# Fitting a nanobody to the helical face of an Hpt domain

A helical surface that mixes aliphatic side chains with charged and polar ones poses a chemical problem: a binder has to cover the hydrocarbon without stripping water from polar groups it cannot pair. Here that surface belongs to an Hpt domain-containing protein from Pseudomonadota, and the binder is a 113-residue nanobody (VHH). Nothing is tested at the bench; all structures and changes in binding are computed predictions.

Target sequence, possibly one domain of the protein: MIDLARLGELREEVGSDDLVEAVELFCNEVEETLARIRSEDAGVTIEDFHFLKGSALNIGLSDVGRLCQEAEHEVRDGSLGGLAIQEIEKAFSDSRMALVTELARLNVTGR

Starting nanobody: QVQLQESGGGLVQAGGSLRLSCAASGNDISNNLMGWYRQAPGKEREFVAAILGSGVSNYADSVKGRFTISRDNAKNTVYLQMNSLKPEDTAVYYCASTNLKYWGQGTQVTVSS

Here is the predicted structure of the unmutated complex.
Amino acid sequence: MIDLARLGELREEVGSDDLVEAVELFCNEVEETLARIRSEDAGVTIEDFHFLKGSALNIGLSDVGRLCQEAEHEVRDGSLGGLAIQEIEKAFSDSRMALVTELARLNVTGR
Amino acid sequence: QVQLQESGGGLVQAGGSLRLSCAASGNDISNNLMGWYRQAPGKEREFVAAILGSGVSNYADSVKGRFTISRDNAKNTVYLQMNSLKPEDTAVYYCASTNLKYWGQGTQVTVSS
Repeated sequence: MIDLARLGELREEVGSDDLVEAVELFCNEVEETLARIRSEDAGVTIEDFHFLKGSALNIGLSDVGRLCQEAEHEVRDGSLGGLAIQEIEKAFSDSRMALVTELARLNVTGR
Repeated sequence: QVQLQESGGGLVQAGGSLRLSCAASGNDISNNLMGWYRQAPGKEREFVAAILGSGVSNYADSVKGRFTISRDNAKNTVYLQMNSLKPEDTAVYYCASTNLKYWGQGTQVTVSS
């Protein structure tokens, strides 16, 4: 669900004090994109799945990234993407809860 | 510098409830990842619950369904509502700002059978 090695890389890139803010930035990007998709009649595009994949992988959301990649492929094959969005939303919600725990545990050893 | 002060601990019978409070001073914690941790005698400190600035929260498996973490940013305070308490919940409970590494001094919770 969470790529801990990627979270460690991100921590090195932004600094330990800024990791939580960086993770929340990418989570907000994912959430905003999903909210736009839900509100628009045109549906989801290949570019949307590509963006969601990149944002998810930046913060180690491996399951979300995989689902986005599969959905991108399915839309290229003519699928509408609606069921993929439901799966991605569920995986993102679950992954966001897991991120809370992993971020909280990352700092426990400092005491 | 943030100072964290836990309160609300005490002695309670099994099945009872307590509400812990963690009041912050010195800095606004509205955007901080805040967590509750506990340490029983002779055991290592363990994660209990955490909440992001956005309100997204999660729990250790041992407390899911019984404990609820929440925050009131206007009061700069984080809470832990503990229901259906068990003797194994007996510990010193600590509040912490995990991304700033500030810890409170702890509040004792004792659950008698």

Numbering is sequential along each chain and follows no antibody scheme. In the starting model, nanobody L33 in CDR1 and L52, V56 and N58 in CDR2 lie against the target's helices, while framework residues Y37, F47 and W103 extend the interface toward its C-terminus. All mutations are in the nanobody. Each variant is built on and compared with the reference, meaning the best design so far.

## CDR2 and its surroundings

The first variant carries S54->V, at a CDR2 serine that grazes target E24 and R96. It ranks worse than the starting reference. Valine makes the same marginal contacts, so the loss may come from placing hydrocarbon instead of a hydroxyl beside charged groups.

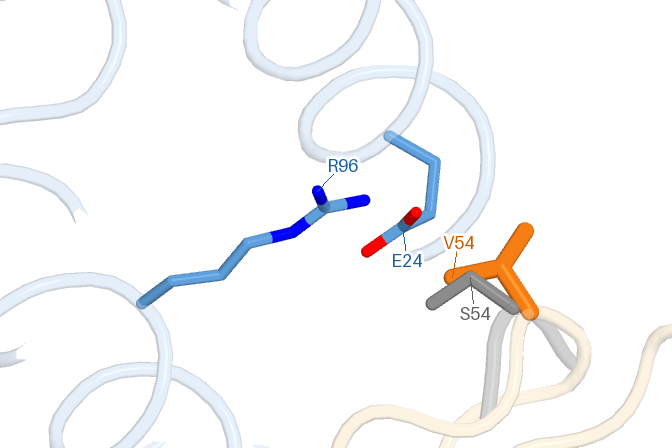
S54->V near target E24 and R96, with the old side chain gray, the new one orange and target residues blue. Each close-up shows one of several predicted models, with close polar atoms joined by dashes; the text counts only contacts that most of the models share.

N31->H changes a CDR1 residue with no lasting target contact, and N58->I replaces an asparagine that lies against target M97 and V100 and hydrogen-bonds to T101 and the M97 backbone. Together they are predicted to weaken binding greatly. No reliable pose emerges, plausibly because isoleucine's side chain cannot supply those hydrogen bonds.

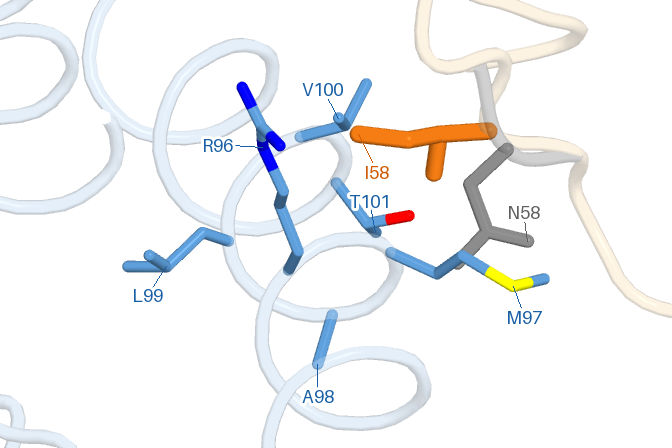
N58->I overlaid on the reference pose, near target M97, V100 and T101.

The next variant pairs N58->W, at the same hydrogen-bonding position, with L33->I, at a leucine touching target V20, L103 and A104. Computed binding drops sharply, and the complex becomes uncertain. The bulky indole may not fit, although isoleucine's branching near the backbone could also disturb packing.

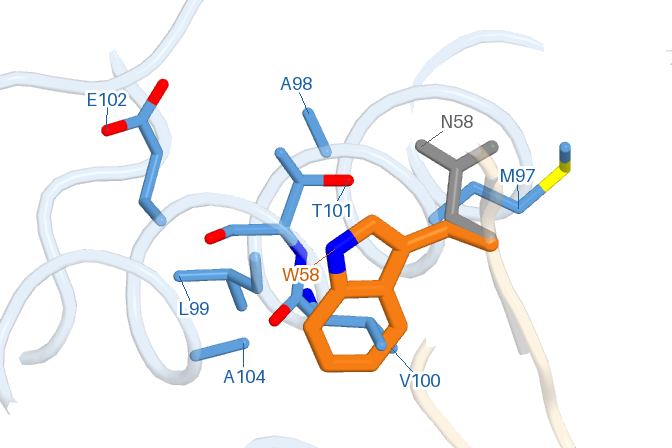
N58->W overlaid on the reference pose, near target M97, T101 and A104.

N58->Y exchanges that amide for a phenol, while T98->S trims a CDR3 residue that brushes target N107. The variant ranks far worse and cannot be placed reliably. Tyrosine can hydrogen-bond, but its hydroxyl probably lies too far out to serve asparagine's partners.

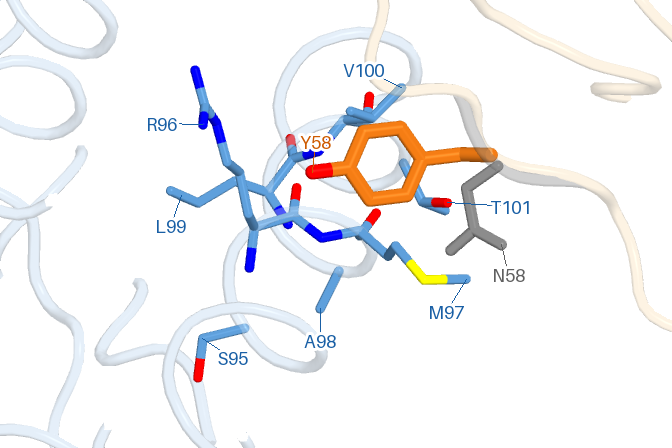
N58->Y overlaid on the reference pose, near target R96, M97 and T101.

A50->T and G53->A enlarge two small CDR2 residues, the first in faint contact with target V100 and A104, the second with target E24. The pair is expected to reduce affinity severely. With no dependable structure, crowding at position 50 and lost backbone freedom at 53 both remain possible causes.

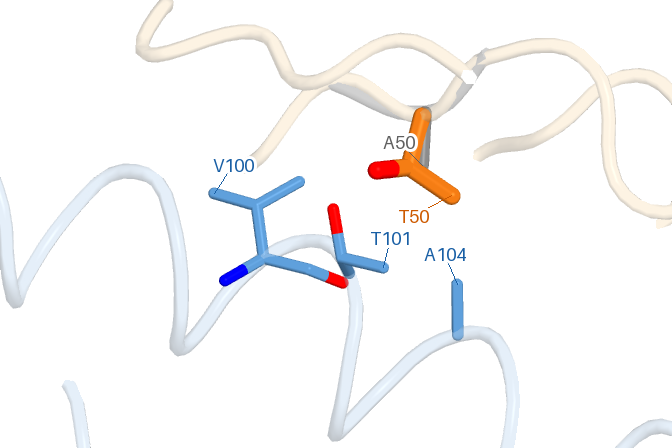
A50->T overlaid on the reference pose, near target V100, T101 and A104.

A50->M lengthens the alanine beside target V100 and A104, and N58->H replaces the amide bonded to target M97 and T101. This variant is predicted to bind much more weakly, with no settled orientation. Methionine may lack room, or the imidazole may miss the amide's geometry.

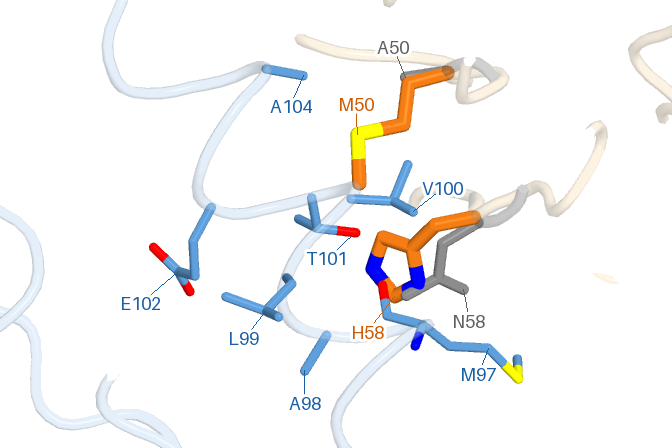
N58->H and A50->M overlaid on the reference pose, near target M97, V100, T101 and A104.

L52->Y alone alters the CDR2 leucine resting against target E24 and V100. Computed binding goes down steeply. The new contacts cannot be assigned, but a rigid, flat ring probably suits this space less well than an aliphatic chain.

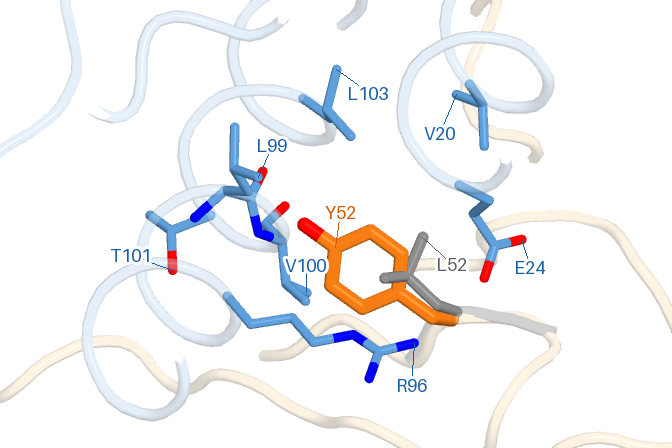
L52->Y overlaid on the reference pose, near target E24, V100 and L103.

S54->P, at the margin near target E24 and R96, accompanies N58->S, which shortens the side chain bridging target M97 and T101. The combination ranks far worse and yields no trustworthy complex. Serine may be too short to form that bridge, and proline may distort the loop.

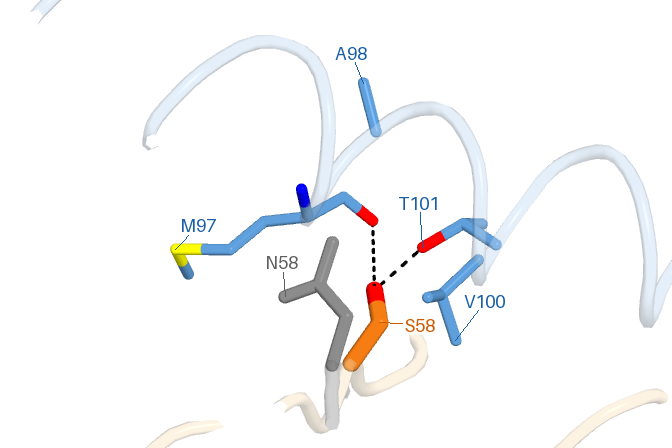
N58->S near target M97, V100 and T101.

## Across the three CDR loops

S57->W replaces a CDR2 serine that skims target M97 and V100, and K101->H replaces a CDR3 lysine without a steady partner. Predicted binding is essentially unchanged, so neither is kept. W57 rests against target M97 and H101 hydrogen-bonds to target D17, while nanobody Y37 and W103 gain packing against target A104 and N107, respectively. Desolvation costs may cancel the benefit of these added contacts.

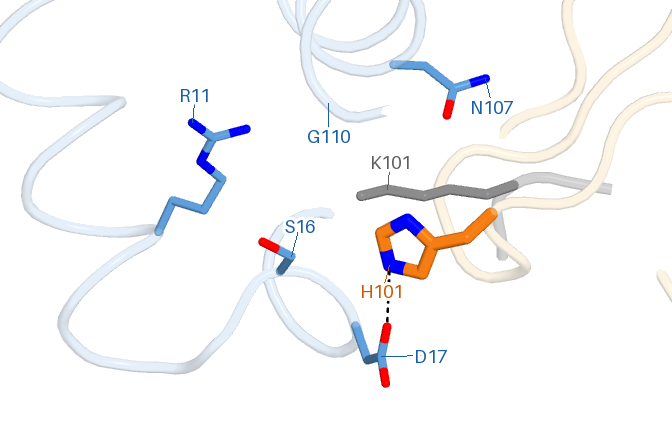
K101->H near target S16, D17 and N107.

L52->N makes the contact with target E24 and V100 polar, while K101->L removes the unpartnered lysine's charge. A large loss of affinity is predicted, and the pose is unresolved. One likely contributor is that an amide covers target V100 less favorably than leucine does.

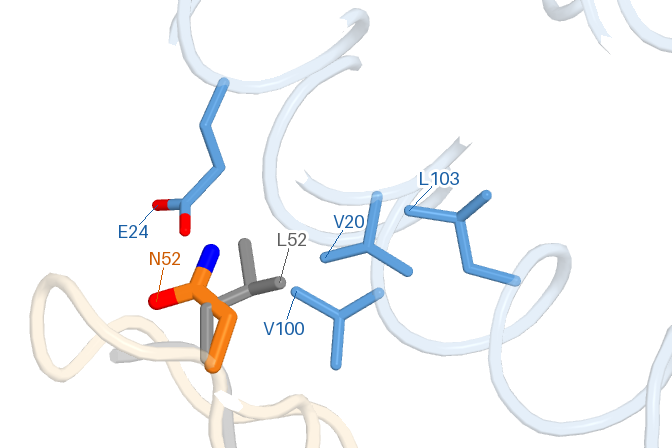
L52->N overlaid on the reference pose, near target E24, V100 and L103.

S54->R and S57->T alter serines in light contact with the target, at E24 and R96 and at M97 and V100, respectively. The variant ranks far worse, with no credible placement. Arginine might be repelled by target R96, or threonine might strain CDR2, but neither effect is isolated.

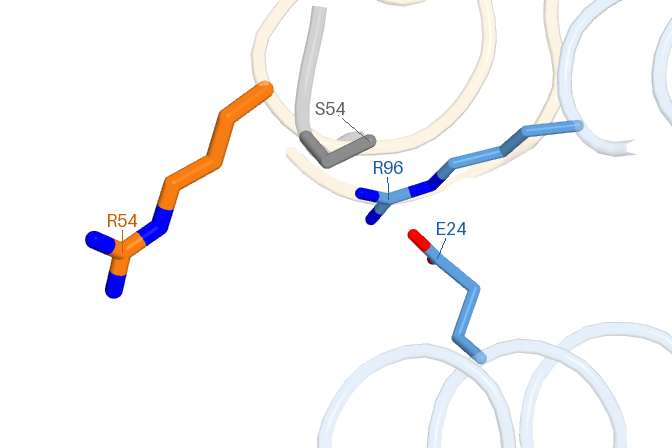
S54->R overlaid on the reference pose, near target E24 and R96.

I51->Y and V56->W put aromatic rings into CDR2, where I51 only grazes target V100 and V56 sits against target R96, M97 and V100. They are predicted to weaken binding markedly. The complex is poorly defined; tryptophan may overfill the valine's space, or tyrosine may upset the loop's own packing.

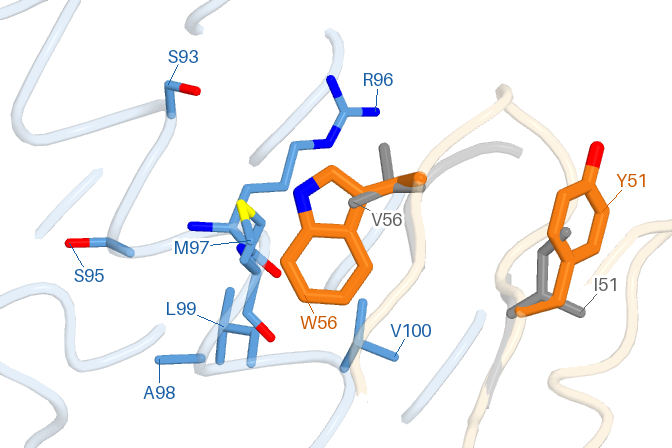
V56->W and I51->Y overlaid on the reference pose, near target R96, M97 and V100.

A50->Y is a single mutation of the alanine that just reaches target V100 and A104. Computed binding falls far below the reference, and no firm pose results. Together with the threonine and methionine variants, this suggests that position 50 has little room beyond a methyl group.

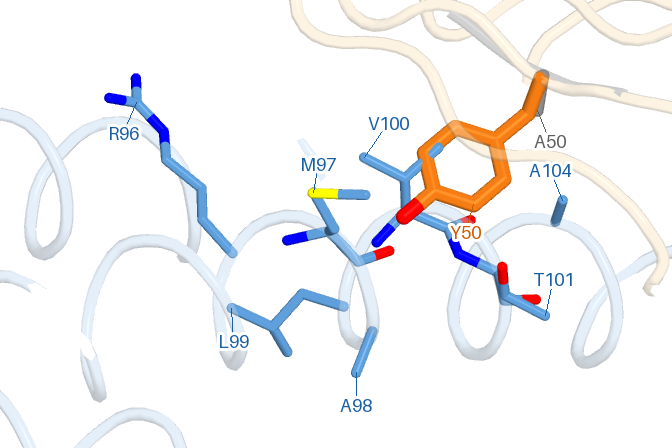
A50->Y overlaid on the reference pose, near target V100, T101 and A104.

N31->Y changes the CDR1 asparagine that makes no persistent target contact. It is expected to reduce affinity. Tyrosine finds no steady partner either, so the contacts do not explain the loss.

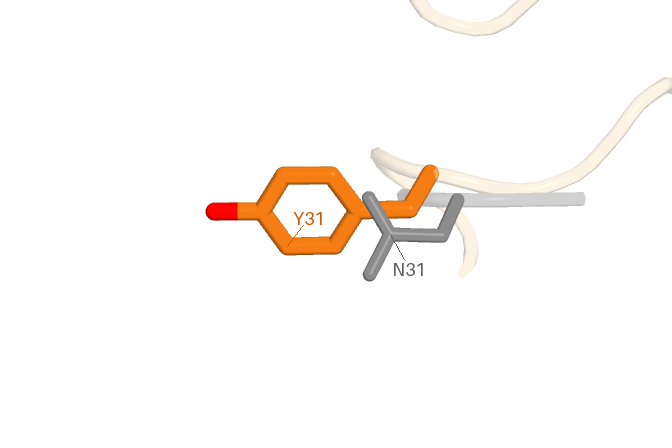
N31->Y, with no target residue close enough to be drawn.

T98->V swaps a hydroxyl for a methyl at the CDR3 residue that brushes target N107. The variant is predicted to bind more tightly and becomes the reference. V98 touches target V20, A104 and N107. Nanobody Y37 and W103 gain packing against target A104 and N107, respectively, although V56 loses contact with target V100. Since valine has nearly threonine's shape, the gain probably reflects a better match to the nonpolar surface nearby.

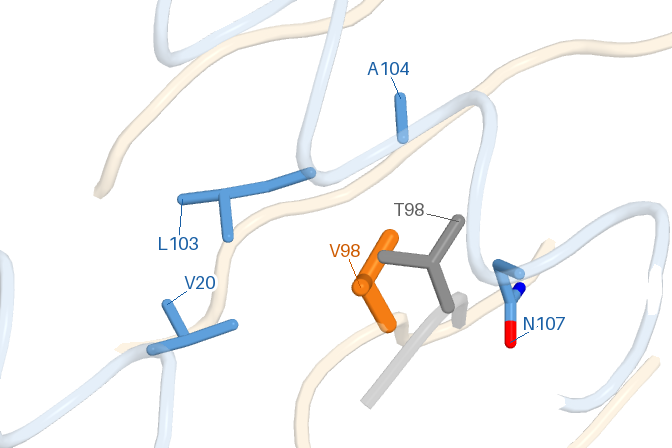
T98->V near target V20, L103, A104 and N107.

On this background, L52->F replaces the leucine against target E24 and V100, and K101->G removes a lysine that now hydrogen-bonds to the backbone of target R111. The pair ranks far worse and leaves the binding mode undetermined. As with tyrosine, a ring may fit badly at position 52, though glycine could also cost the hydrogen bond and loosen CDR3.

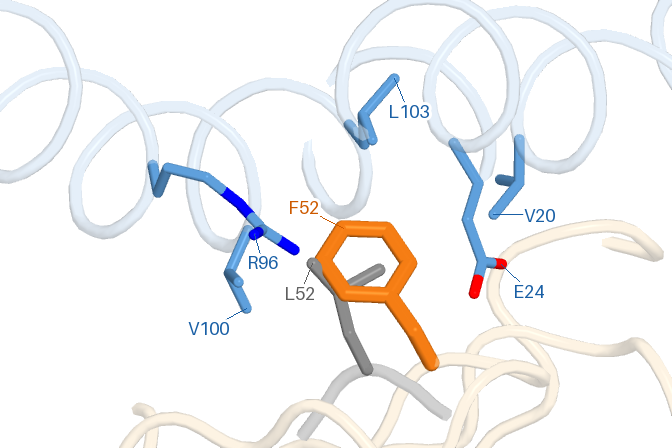
L52->F near target E24, V100 and L103.

L33->M and L52->M replace the leucines touching target V20 and L103 and target E24 and V100, respectively. Computed binding goes up, and both mutations join V98 in the reference. The old contacts persist, M33 adds target V100 and A104, M52 adds target L103, and V56 regains target V100. Longer, flexible, unbranched chains probably follow this aliphatic surface more closely, but neither mutation can be credited alone.

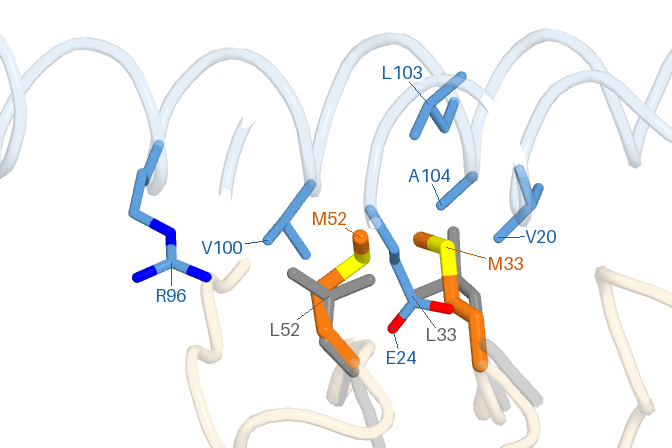
L33->M and L52->M near target V20, E24, V100, L103 and A104.

## CDR3 and the acidic edge

D28->T in CDR1 and L100->N in CDR3 change residues that have no stable target contact. They are predicted to strengthen binding, and both are carried forward. T28 remains unpartnered and N100 only grazes target D17, so contacts explain little. Removing a negative charge may help against an acidic target, as may making a presumably exposed position polar.

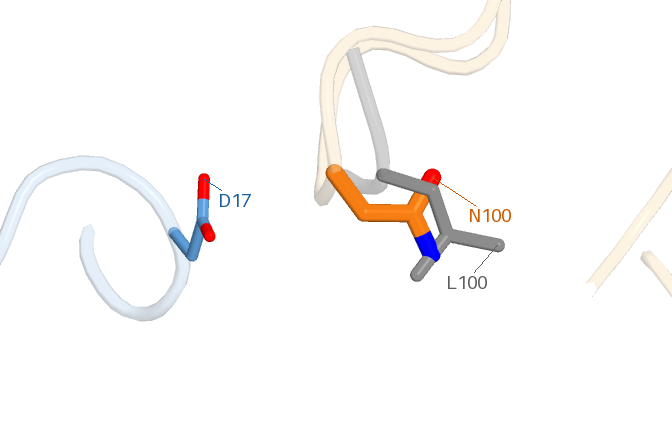
L100->N near target D17.

V98->I and N99->H enlarge adjacent CDR3 residues, which in the current reference touch target N107 and V20, respectively. This variant is predicted to bind more weakly and is not kept. Both contacts persist, with I98 also reaching target A104 and H99 target E21. The extra contacts do not account for the loss, which may reflect crowding or partial burial of the glutamate.

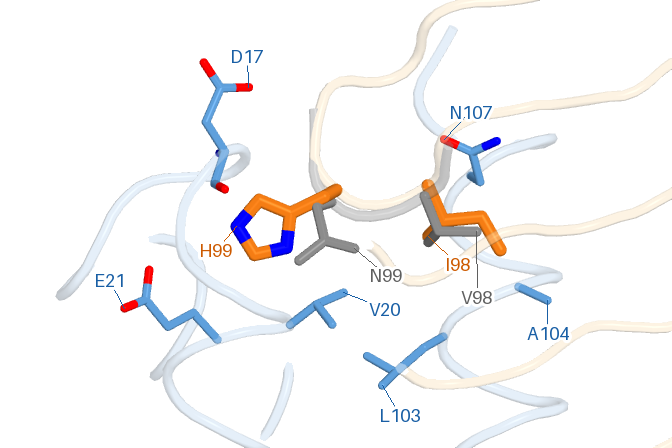
N99->H and V98->I near target V20, E21, A104 and N107.

## The whole interface

The best design combines D28->T, L33->M, L52->M, T98->V and L100->N. It ranks far better than the start, and its interface is predicted with confidence.

Final nanobody: QVQLQESGGGLVQAGGSLRLSCAASGNTISNNMMGWYRQAPGKEREFVAAIMGSGVSNYADSVKGRFTISRDNAKNTVYLQMNSLKPEDTAVYYCASVNNKYWGQGTQVTVSS

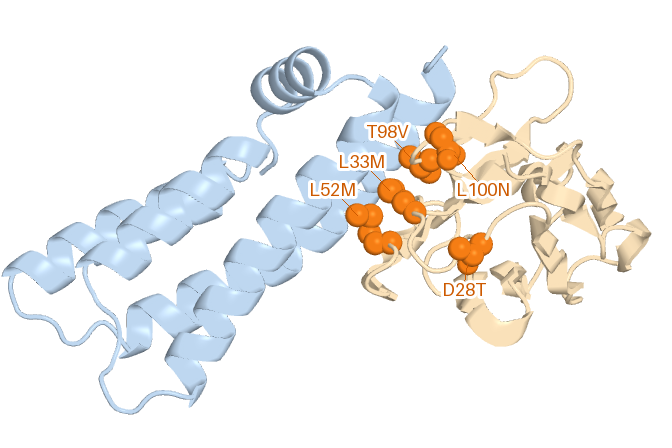
The final complex, with the target pale blue, the nanobody pale orange and side chains that differ from the start as orange spheres.

The predictions favor aliphatic side chains over the patch formed by target V20, V100, L103 and A104. Methionines at nanobody positions 33 and 52, assessed as a pair, cover it, with V56 alongside at target R96, M97 and V100. Valine is preferred to threonine at position 98, the only gain traced to a single mutation, although in the final model it retains only its contact with target N107. The unmutated framework also takes part: F47 meets target T101, A104 and R105, W103 meets target N107, and Y37 touches target V108 and hydrogen-bonds to the target A104 backbone.

Around this patch, the predictions favor keeping nanobody N58, which hydrogen-bonds to target M97 and T101. Every variant replacing it ranks far worse, though each carries a second mutation. They also favor small CDR2 residues: A50, S54 and G53, whose backbone hydrogen-bonds to target E24 in the final model. Neutral polar residues at peripheral positions 28 and 100 are favored together. The changes to avoid on the nanobody are added bulk at 50, aromatic rings and probably short polar groups at 52, replacement of S54 or N58, and joint enlargement of positions 51 and 56 or 98 and 99.